Scientist: The target is a group 1 truncated hemoglobin from Verrucomicrobiae: MNNEETTLYERIGGEDAITGMLDSFYKKVTTDPELSPYFKNVPMDRLQRMQREFFSSATGGPIKYSGRPLAHVHHPLAISSREFQRFTQHLIETLQEKGIDEQDVLDVIARVNLYADEITNDTTVDG

The starting design is an 88-residue minibinder: SHYNAFQAFGFHMTPELQKVFLNPFVNLLLKRYSREGSAVAEGHLRALRNFSIKDLRIIARFLEEDGSPDARKILALVEEVIREKEAQ

In silico complex, binder last:
């Protein structure tokens, strides 16, 4: 059997597309006055590298997420539900603006949704 | 593990924030189904298979609260995925 099936990563345009999406996304976030204060002291080069690793891994790309988020170590952001809704809306809008097919947008959103209710006690958690 | 996904965006994630994230996903499912009907059902099933049963039950609750005919059609897809996962 031919093993050349296209991954979601490849369908959305690979590493270049992920980098461009993240650049556009963080432009939206840093110009949104309700969200921008959360990012003023964040080492953005390191954050974006972690984000590229995560998106590559979540979509089936070759770069693996290391699991050591920089923001968690320095200043985890205590974002409100309303602010997080704005944050997720910016992400969805960025994916749509990049011309990613609607099915692939759904698939990306579903795959970046990796939170479980209780990680440490869930028998399905594989760390 | 699902836990580290939103930490990569730099947020302290809680179960409440997880539910906040799932709501716009449900809205996208409804919006797309409203435009294209059953033609998108297989694509919806594919995306839904990425979720745990716990998240699928939250998604089902959002669809039950919506109650529209499209929400009922999508709810049937969610229930199919839950049944698939329970059979594994």
């Amino acid at each position: 059997m031919n093993n050349e099936e296209t991954t979601l990563y490849e369908r959305i345009g690979g590493e270049d597309a992920i980098t461009g999406m993240l650049d556009s996304f963080y432009k939206k976030v840093t110009t949104d006055p309700e969200l921008s204060p959360y990012f003023k002291n964040v080492p953005m080069d390191r954050l974006q590298r972690m984000q590229r690793e995560f998106f590559s891994s979540a979509t089936g790309g070759p770069i693996k997420y290391s699991g050591r988020p920089l923001a968690h170590v320095h200043h985890p952001l205590a974002i409100s539900s309303r602010e997080f809704q704005r944050f997720t809306q910016h992400l969805i809008e960025t994916l749509q603006e990049k011309g990613i097919d609607e099915q692939d947008v759904l698939d990306v959103i579903a795959r970046v949704n990796l939170y479980a209710d209780e990680i440490t006690n869930d028998t399905t958690v594989d760390g | 593990s699902h836990y580290n996904a939103f930490q990569a965006f730099g947020f302290h994630m809680t179960p409440e924030l997880q539910k906040v994230f799932l709501n716009p996903f449900v809205n996208l499912l409804l919006k797309r189904y409203s435009r294209e009907g059953s033609a998108v059902a297989e694509g919806h099933l594919r995306a839904l298979r990425n979720f745990s049963i716990k998240d699928l039950r939250i998604i089902a609750r959002f669809l039950e609260e919506d109650g529209s005919p499209d929400a009922r059609k999508i709810l049937a897809l969610v229930e199919e995925v839950i049944r698939e996962k329970e059979a594994q």

What does the site look like?

Colleague: Every structure and outcome here is computed, not measured. The binder's N-terminal loop lays Phe6, Phe9 and Phe11 against a hydrophobic region around target Phe84 and Phe87. Its first helix runs along target Phe84, Thr88, Ile109 and Leu106, with binder Arg32 and Arg35 forming salt bridges to target Glu102. The second helix and the stretch after it face target Gln103, Asp107, Ala110, Asn113 and Asp117. This design is the parent sequence until a variant improves on it.

Scientist: What does Ser1Glu + His2Met do?

Colleague: Predicted binding is about the same, so the parent sequence stays. At the binder's tip, His2 rests on target Tyr115 and Ser1 grazes target Ile119. Their replacements only skim the target loop around Gly67, which suggests the original contacts are dispensable.

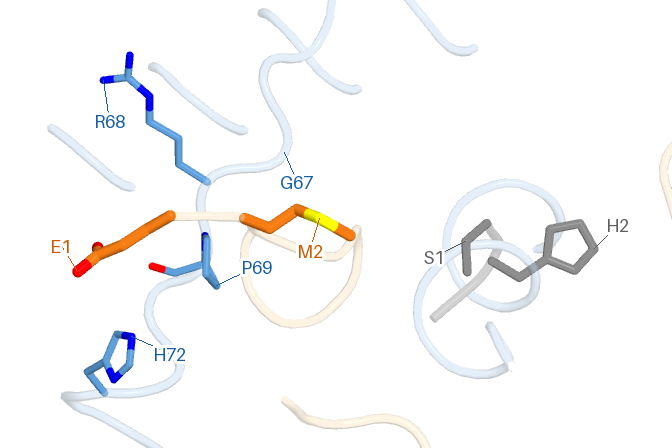
Ser1Glu + His2Met near target Gly67 and Arg68, with the old binder laid onto the new pose, old side chains gray, new ones orange and target residues blue. Throughout, dashed lines are the polar contacts of just the one model drawn; the discussion ignores those that don't recur across predictions.

Scientist: And Ser1Thr + Arg32Lys?

Colleague: That is a predicted loss. In the first helix, Arg32 pairs with target Glu102, hydrogen-bonds to Gln103 and lies against Leu106. Lysine keeps the charge but only leans on target Glu102, perhaps because it lacks arginine's reach. Thr1 has no stable contact and may share the blame.

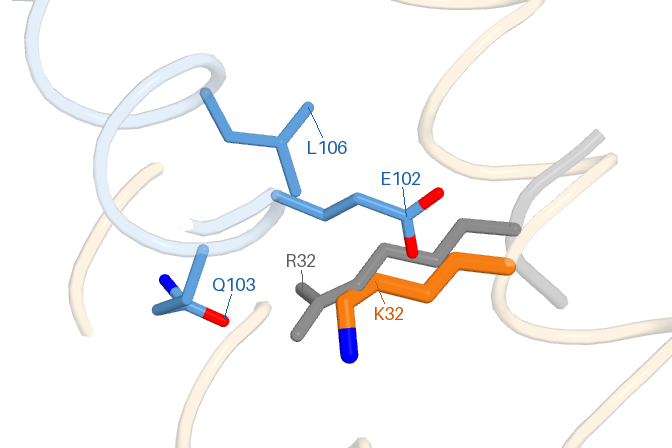
Arg32Lys beside target Glu102, Gln103 and Leu106.

Scientist: How about Leu29Phe + Arg32Gln?

Colleague: This variant is far less likely to bind, by the model. Phe29, in the first helix, still meets target Leu106, but neutral Gln32 gives up the salt bridge and hydrogen bond. Binder Phe51 also leaves target Asn113. The lost polar contacts, the bulkier ring or both could be responsible.

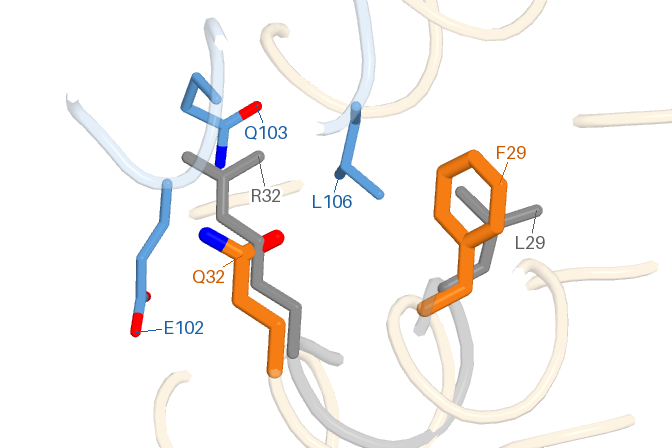
Leu29Phe + Arg32Gln with target Glu102, Gln103 and Leu106.

Scientist: What happens with Asn4Ser + Leu17Gly?

Colleague: Predicted binding falls. Loop position 4 is marginal with either residue, while Gly17 nearly abandons leucine's contact with target Phe84. The binder shifts, and its Phe6 and Val20 leave that ring too. Glycine removes hydrophobic surface and tends to loosen helices, making it the likelier cause.

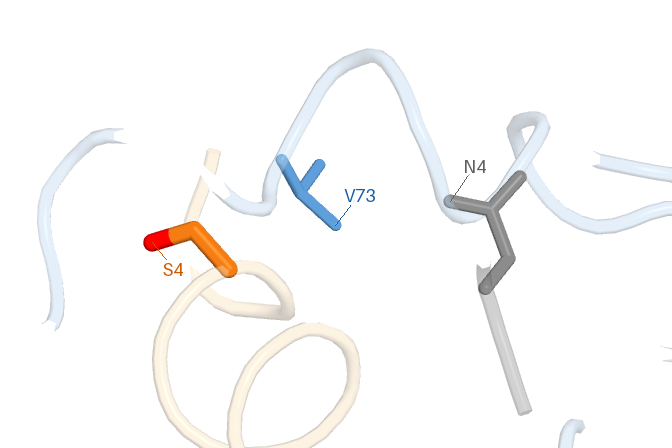
Asn4Ser near target Val73, with the old binder laid onto the new pose.

Scientist: And Phe11Arg + Gln18Asp?

Colleague: The predicted loss is large. The loop's Phe11 nestles among target Phe39, Leu77, Ile79, Phe84 and Phe87, poor surroundings for a charge. In an altered pose, binder Arg11 instead reaches target Asn113 and Asp117, while Asp18 in the first helix loses glutamine's hydrogen bond to target Asn113. A new salt bridge to target Asp117 apparently cannot repay those losses.

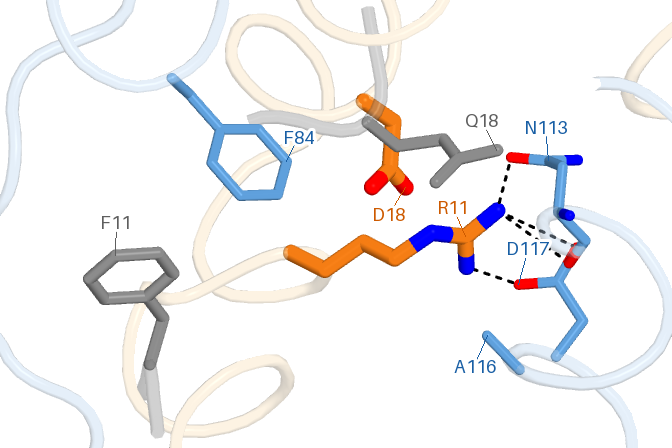
Phe11Arg + Gln18Asp with target Phe84, Asn113 and Asp117, the old binder superimposed.

Scientist: What about Ala5Leu + Arg32Ile?

Colleague: The prediction hardly moves, and neither mutation is kept. Leu5 extends the loop's contact from target Phe54 to Phe55 and Val112. Ile32 loses arginine's polar bonds but stays against target Glu102 and Leu106. Either leucine offsets a loss, or covering target Leu106, which Lys32 and Gln32 fail to do, matters more than the charge.

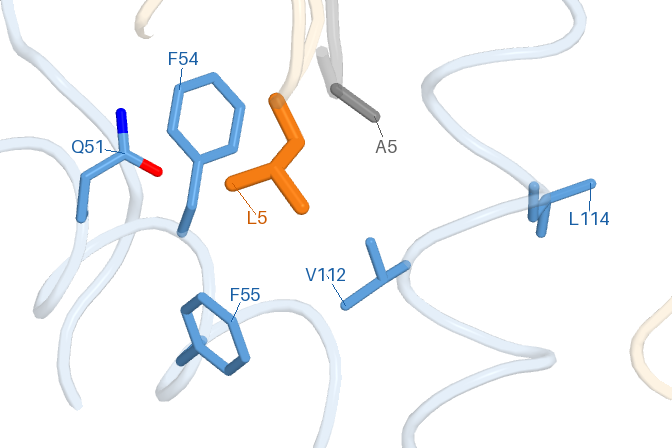
Ala5Leu among target Phe54, Phe55 and Val112.

Scientist: How does Phe9Leu + Phe21Trp fare?

Colleague: It gives a predicted gain and becomes the parent sequence. In the first helix, Trp21 retains target Phe84, Thr88, Ile109 and Asn113 as neighbors and adds Leu91 and Val112. It also hydrogen-bonds to target Asn113, which a phenylalanine ring cannot do. In the loop, Leu9 keeps target Phe87 but trades target Phe25, Gln51 and Phe55 for Leu47. Tryptophan is the plausible contributor, though the mutations come together.

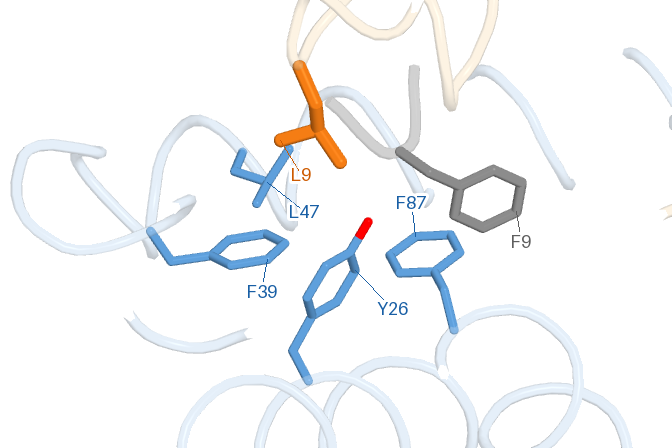
Phe9Leu near target Leu47 and Phe87, the old binder superimposed.

Scientist: And His12Gln + Trp21Phe?

Colleague: The model makes this less likely to bind. Restoring Phe21 surrenders target Leu91, Val112 and the hydrogen bond to Asn113. Gln12 actually brings the loop closer to target Pro76 and Leu77, so the result supports a role for tryptophan without isolating it.

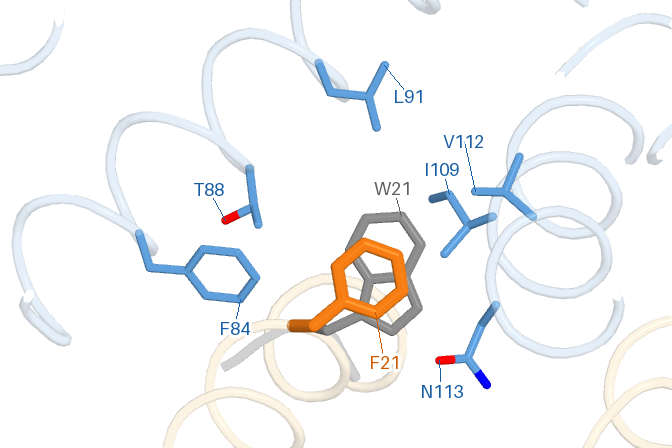
Trp21Phe among target Phe84, Leu91, Val112 and Asn113.

Scientist: What comes of Leu17Met + Phe51Leu?

Colleague: A large predicted loss. Met17 keeps target Phe84 but loses Ile79, and Leu51, in the loop after the second helix, keeps target Ala110 but loses Asn113. The binder moves, breaking the hydrogen bonds from its Gln18 and Trp21 to target Asn113. Both swaps stay hydrophobic, so shape seems to matter.

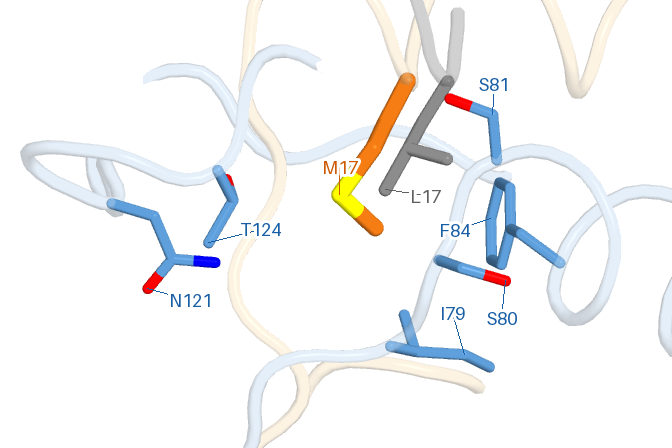
Leu17Met beside target Ile79, Ser81 and Phe84.

Scientist: And Phe6Met + His12Tyr?

Colleague: Predicted binding drops sharply. Where Phe6 meets target Phe84, Met6 lies against target Leu70, and Tyr12 finds no lasting partner. The pose changes as well. The ring at position 6 may help seat this loop, but either mutation could disturb it.

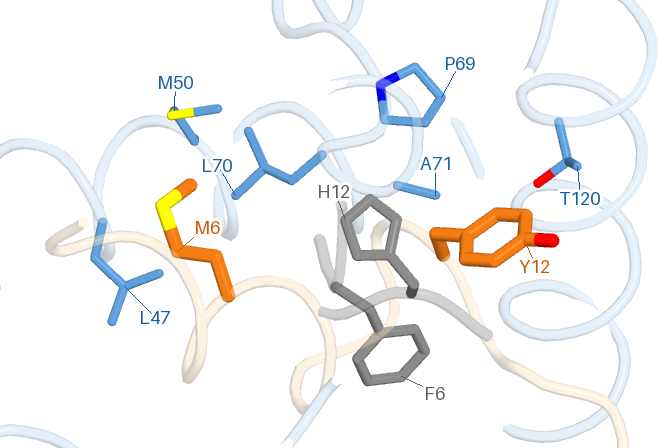
Phe6Met + His12Tyr near target Met50 and Leu70, the old binder superimposed.

Scientist: What about Trp21Thr + Phe25Val?

Colleague: It is much less likely to bind, by the model. In the parent sequence, these first-helix rings cover a target surface including Phe84, Leu91, Leu106 and Ile109. The variant cannot be placed reliably, so its contacts are unknown. Small, beta-branched residues presumably cover less and suit the helix poorly.

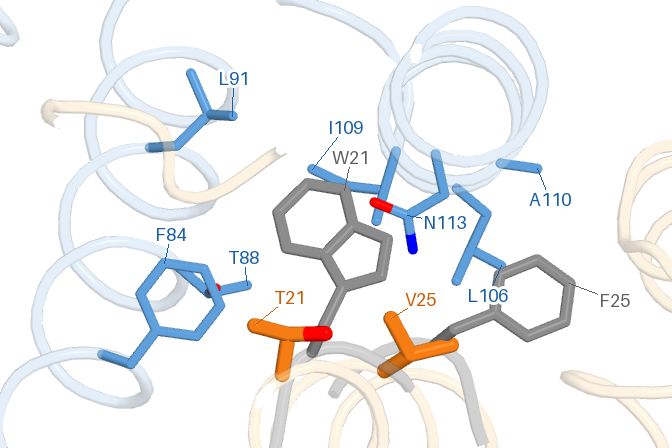
Trp21Thr + Phe25Val with target Phe84, Leu106, Ile109 and Asn113.

Scientist: What does His44Phe + Ser52Arg do?

Colleague: Predicted binding improves, and both mutations join the parent sequence. In the second helix, Phe44 settles on target Leu106, which histidine only brushes. In the following loop, Arg52 reaches target Leu114 and forms a salt bridge with target Asp117, as binder Lys54 now does too. Hydrophobic coverage and charge matching could each contribute.

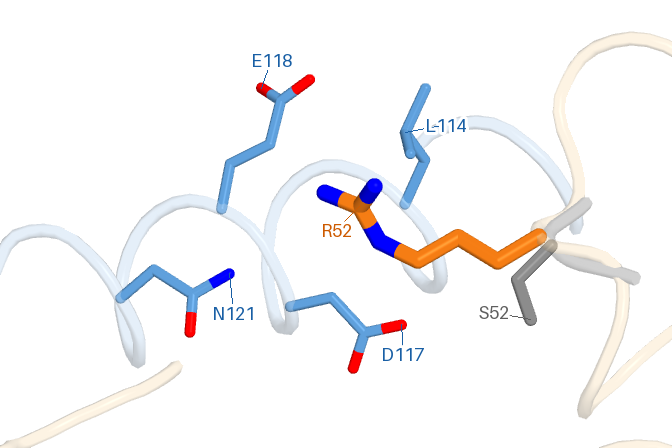
Ser52Arg beside target Leu114, Asp117 and Glu118.

Scientist: And Ala5Val + Leu29Gln?

Colleague: It is a predicted tie, so the parent sequence stands. Val5 touches target Phe54 just as alanine does. Binder Gln29 and Phe44 ease away from target Leu106, while binder Arg32 moves onto it and drops its salt bridge. Neighbors may be able to share the job of covering that leucine.

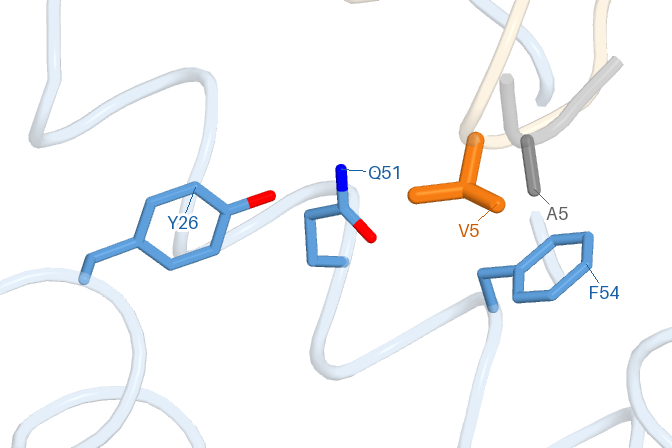
Ala5Val near target Tyr26, Gln51 and Phe54.

Scientist: How about Tyr3Arg + Leu28Lys?

Colleague: The result is a predicted loss. In the loop, Arg3 gives up tyrosine's contact with target Pro69 for glancing ones around Asp117. In the first helix, Lys28 keeps target Val105 and Leu106 and exchanges Glu102 for Ile109. A charge among those hydrophobic residues may be costly, and binder Trp21 also slips off target Phe84.

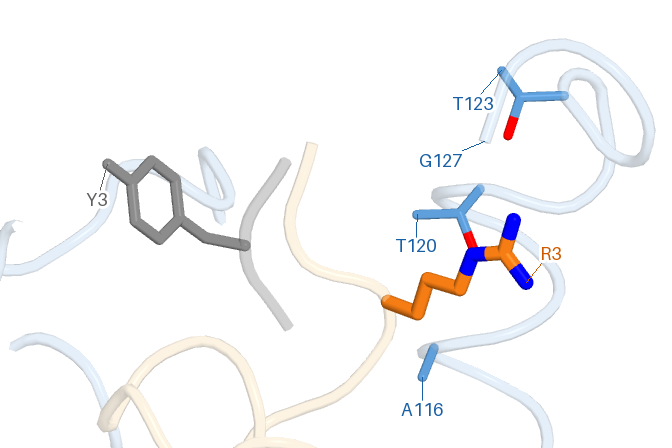
Tyr3Arg near target Ala116, Thr120 and Thr123, the old binder superimposed.

Scientist: And Phe6Tyr + Arg35Lys?

Colleague: Binding becomes less likely, by the model. Lys35 preserves the first helix's salt bridge to target Glu102, whereas Tyr6 leaves target Phe84 without finding another stable contact. The added hydroxyl may fit that hydrophobic spot poorly, though its effect is not isolated.

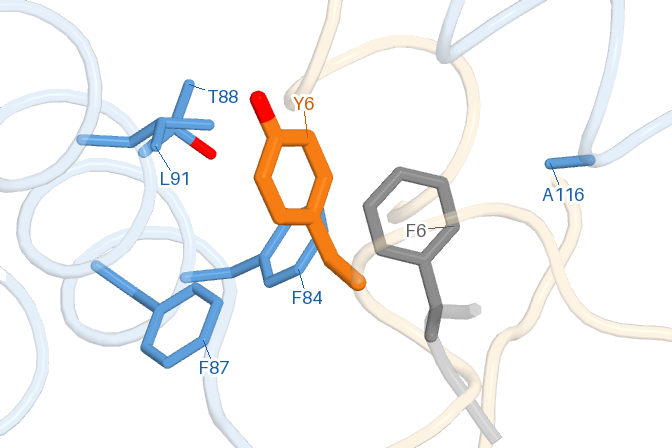
Phe6Tyr with target Phe84, Phe87 and Thr88.

Scientist: What happens with Gln18Tyr + Lys31Asn?

Colleague: This first-helix pair brings a predicted loss. Tyr18 still hydrogen-bonds to target Asn113, and position 31 has no consistent contact either way, so the local contacts don't explain it. Farther off, binder Leu28 loses target Glu102 and Val105, and binder Lys54 loses its salt bridge.

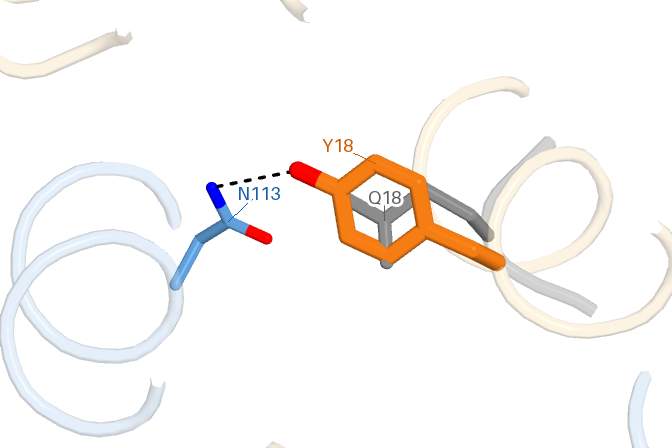
Gln18Tyr beside target Asn113.

Scientist: And Val20Tyr + Ala47Val?

Colleague: Predicted binding weakens. In the first helix, Tyr20 keeps target Ser81 and Gln85 but loses Phe84. In the second, Val47 adds target Asp107 to alanine's contact with Leu106. The binder shifts, and its Gly10 and Gln18 lose their hydrogen bonds to the target, suggesting too little room for one or both larger side chains.

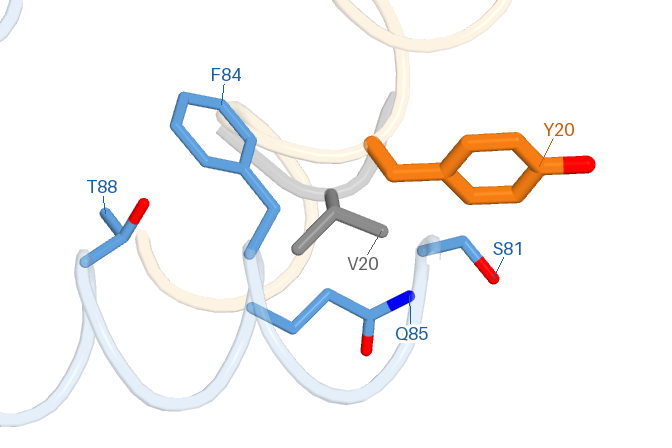
Val20Tyr near target Ser81, Phe84 and Gln85.

Scientist: How does Ala5Met + Leu28Met fare?

Colleague: There is no clear predicted change, and the parent sequence is retained. Met5 reaches well beyond target Phe54, to residues including Phe55, Phe87 and Val112, but binder Phe11, Leu17 and Trp21 each lose some contact, perhaps cancelling the benefit. Met28 has the same neighbors as Lys28, consistent with an uncharged residue being better tolerated there.

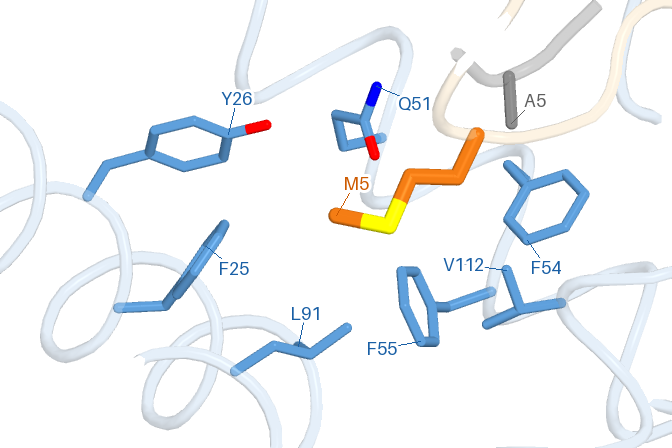
Ala5Met among target Gln51, Phe54, Phe55 and Val112.

Scientist: And Ala8Tyr + Pro24Ala?

Colleague: The variant is more likely to bind, by the model, and becomes the parent sequence. In the loop, Tyr8 presses against target Met50, Tyr65 and Leu70, which alanine scarcely reaches. Ala24 has less contact with target Ile92, but removing proline may steady the first helix. The pose adjusts, bringing binder Phe6 to target Tyr38 and Phe39 and letting binder Trp21 hydrogen-bond to the backbone of target Ile109. Either mutation could drive the gain.

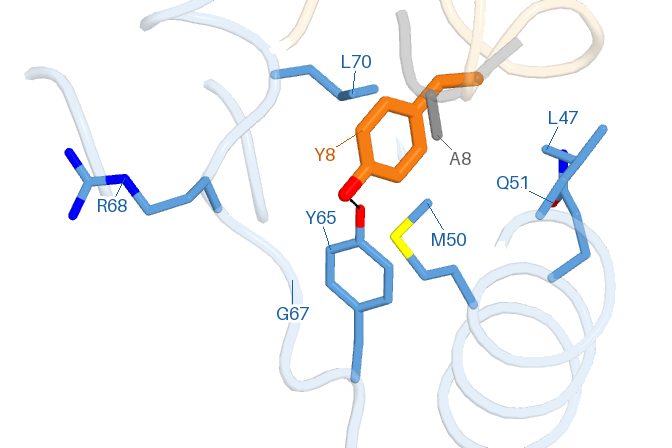
Ala8Tyr among target Met50, Tyr65 and Leu70.

Scientist: Which design is best overall?

Colleague: The one carrying Ala8Tyr + Phe9Leu + Phe21Trp + Pro24Ala + His44Phe + Ser52Arg: SHYNAFQYLGFHMTPELQKVWLNAFVNLLLKRYSREGSAVAEGFLRALRNFRIKDLRIIARFLEEDGSPDARKILALVEEVIREKEAQ

It shows a large predicted gain over the start, and its interface is modelled with confidence.

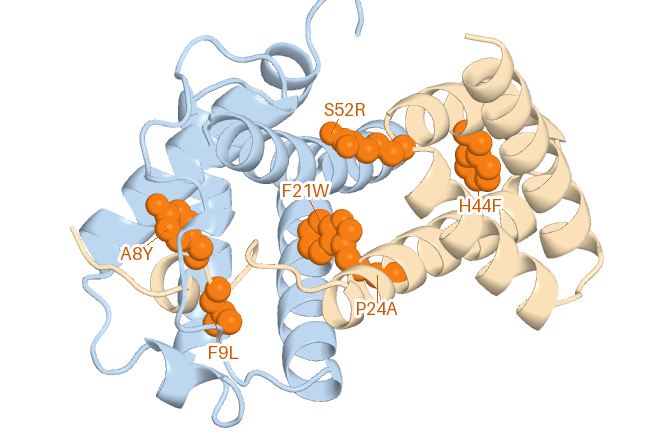
The final complex, with the target pale blue, the binder pale orange and side chains that differ from the start as orange spheres.

Scientist: So what does this target want from a binder?

Colleague: The predictions favor a hydrophobic center with positive charges at its edges, though paired mutations leave individual credit uncertain. Centrally, they favor binder Trp21 between target Phe84 and Asn113, binder Leu17 and Val20 on target Phe84, and binder Phe25, Leu28 and Phe44 around target Leu106. In the binder's loop, they favor aromatics at 6, 8 and 11, alongside Leu9. At the edges, binder Arg32 and Arg35 complement target Glu102, while binder Arg52 and Lys54 face target Asp117. Binder position 5 accepts various hydrophobic residues without clear benefit.

The predictions disfavor variants that shrink the binder's rings at 21, 25 or 51, replace its Phe6 or Leu17, put charge at 11 or 28, or add bulk at 20 and 47. Even conservative swaps deserve caution when they disturb the contacts with target Phe84 or Asn113.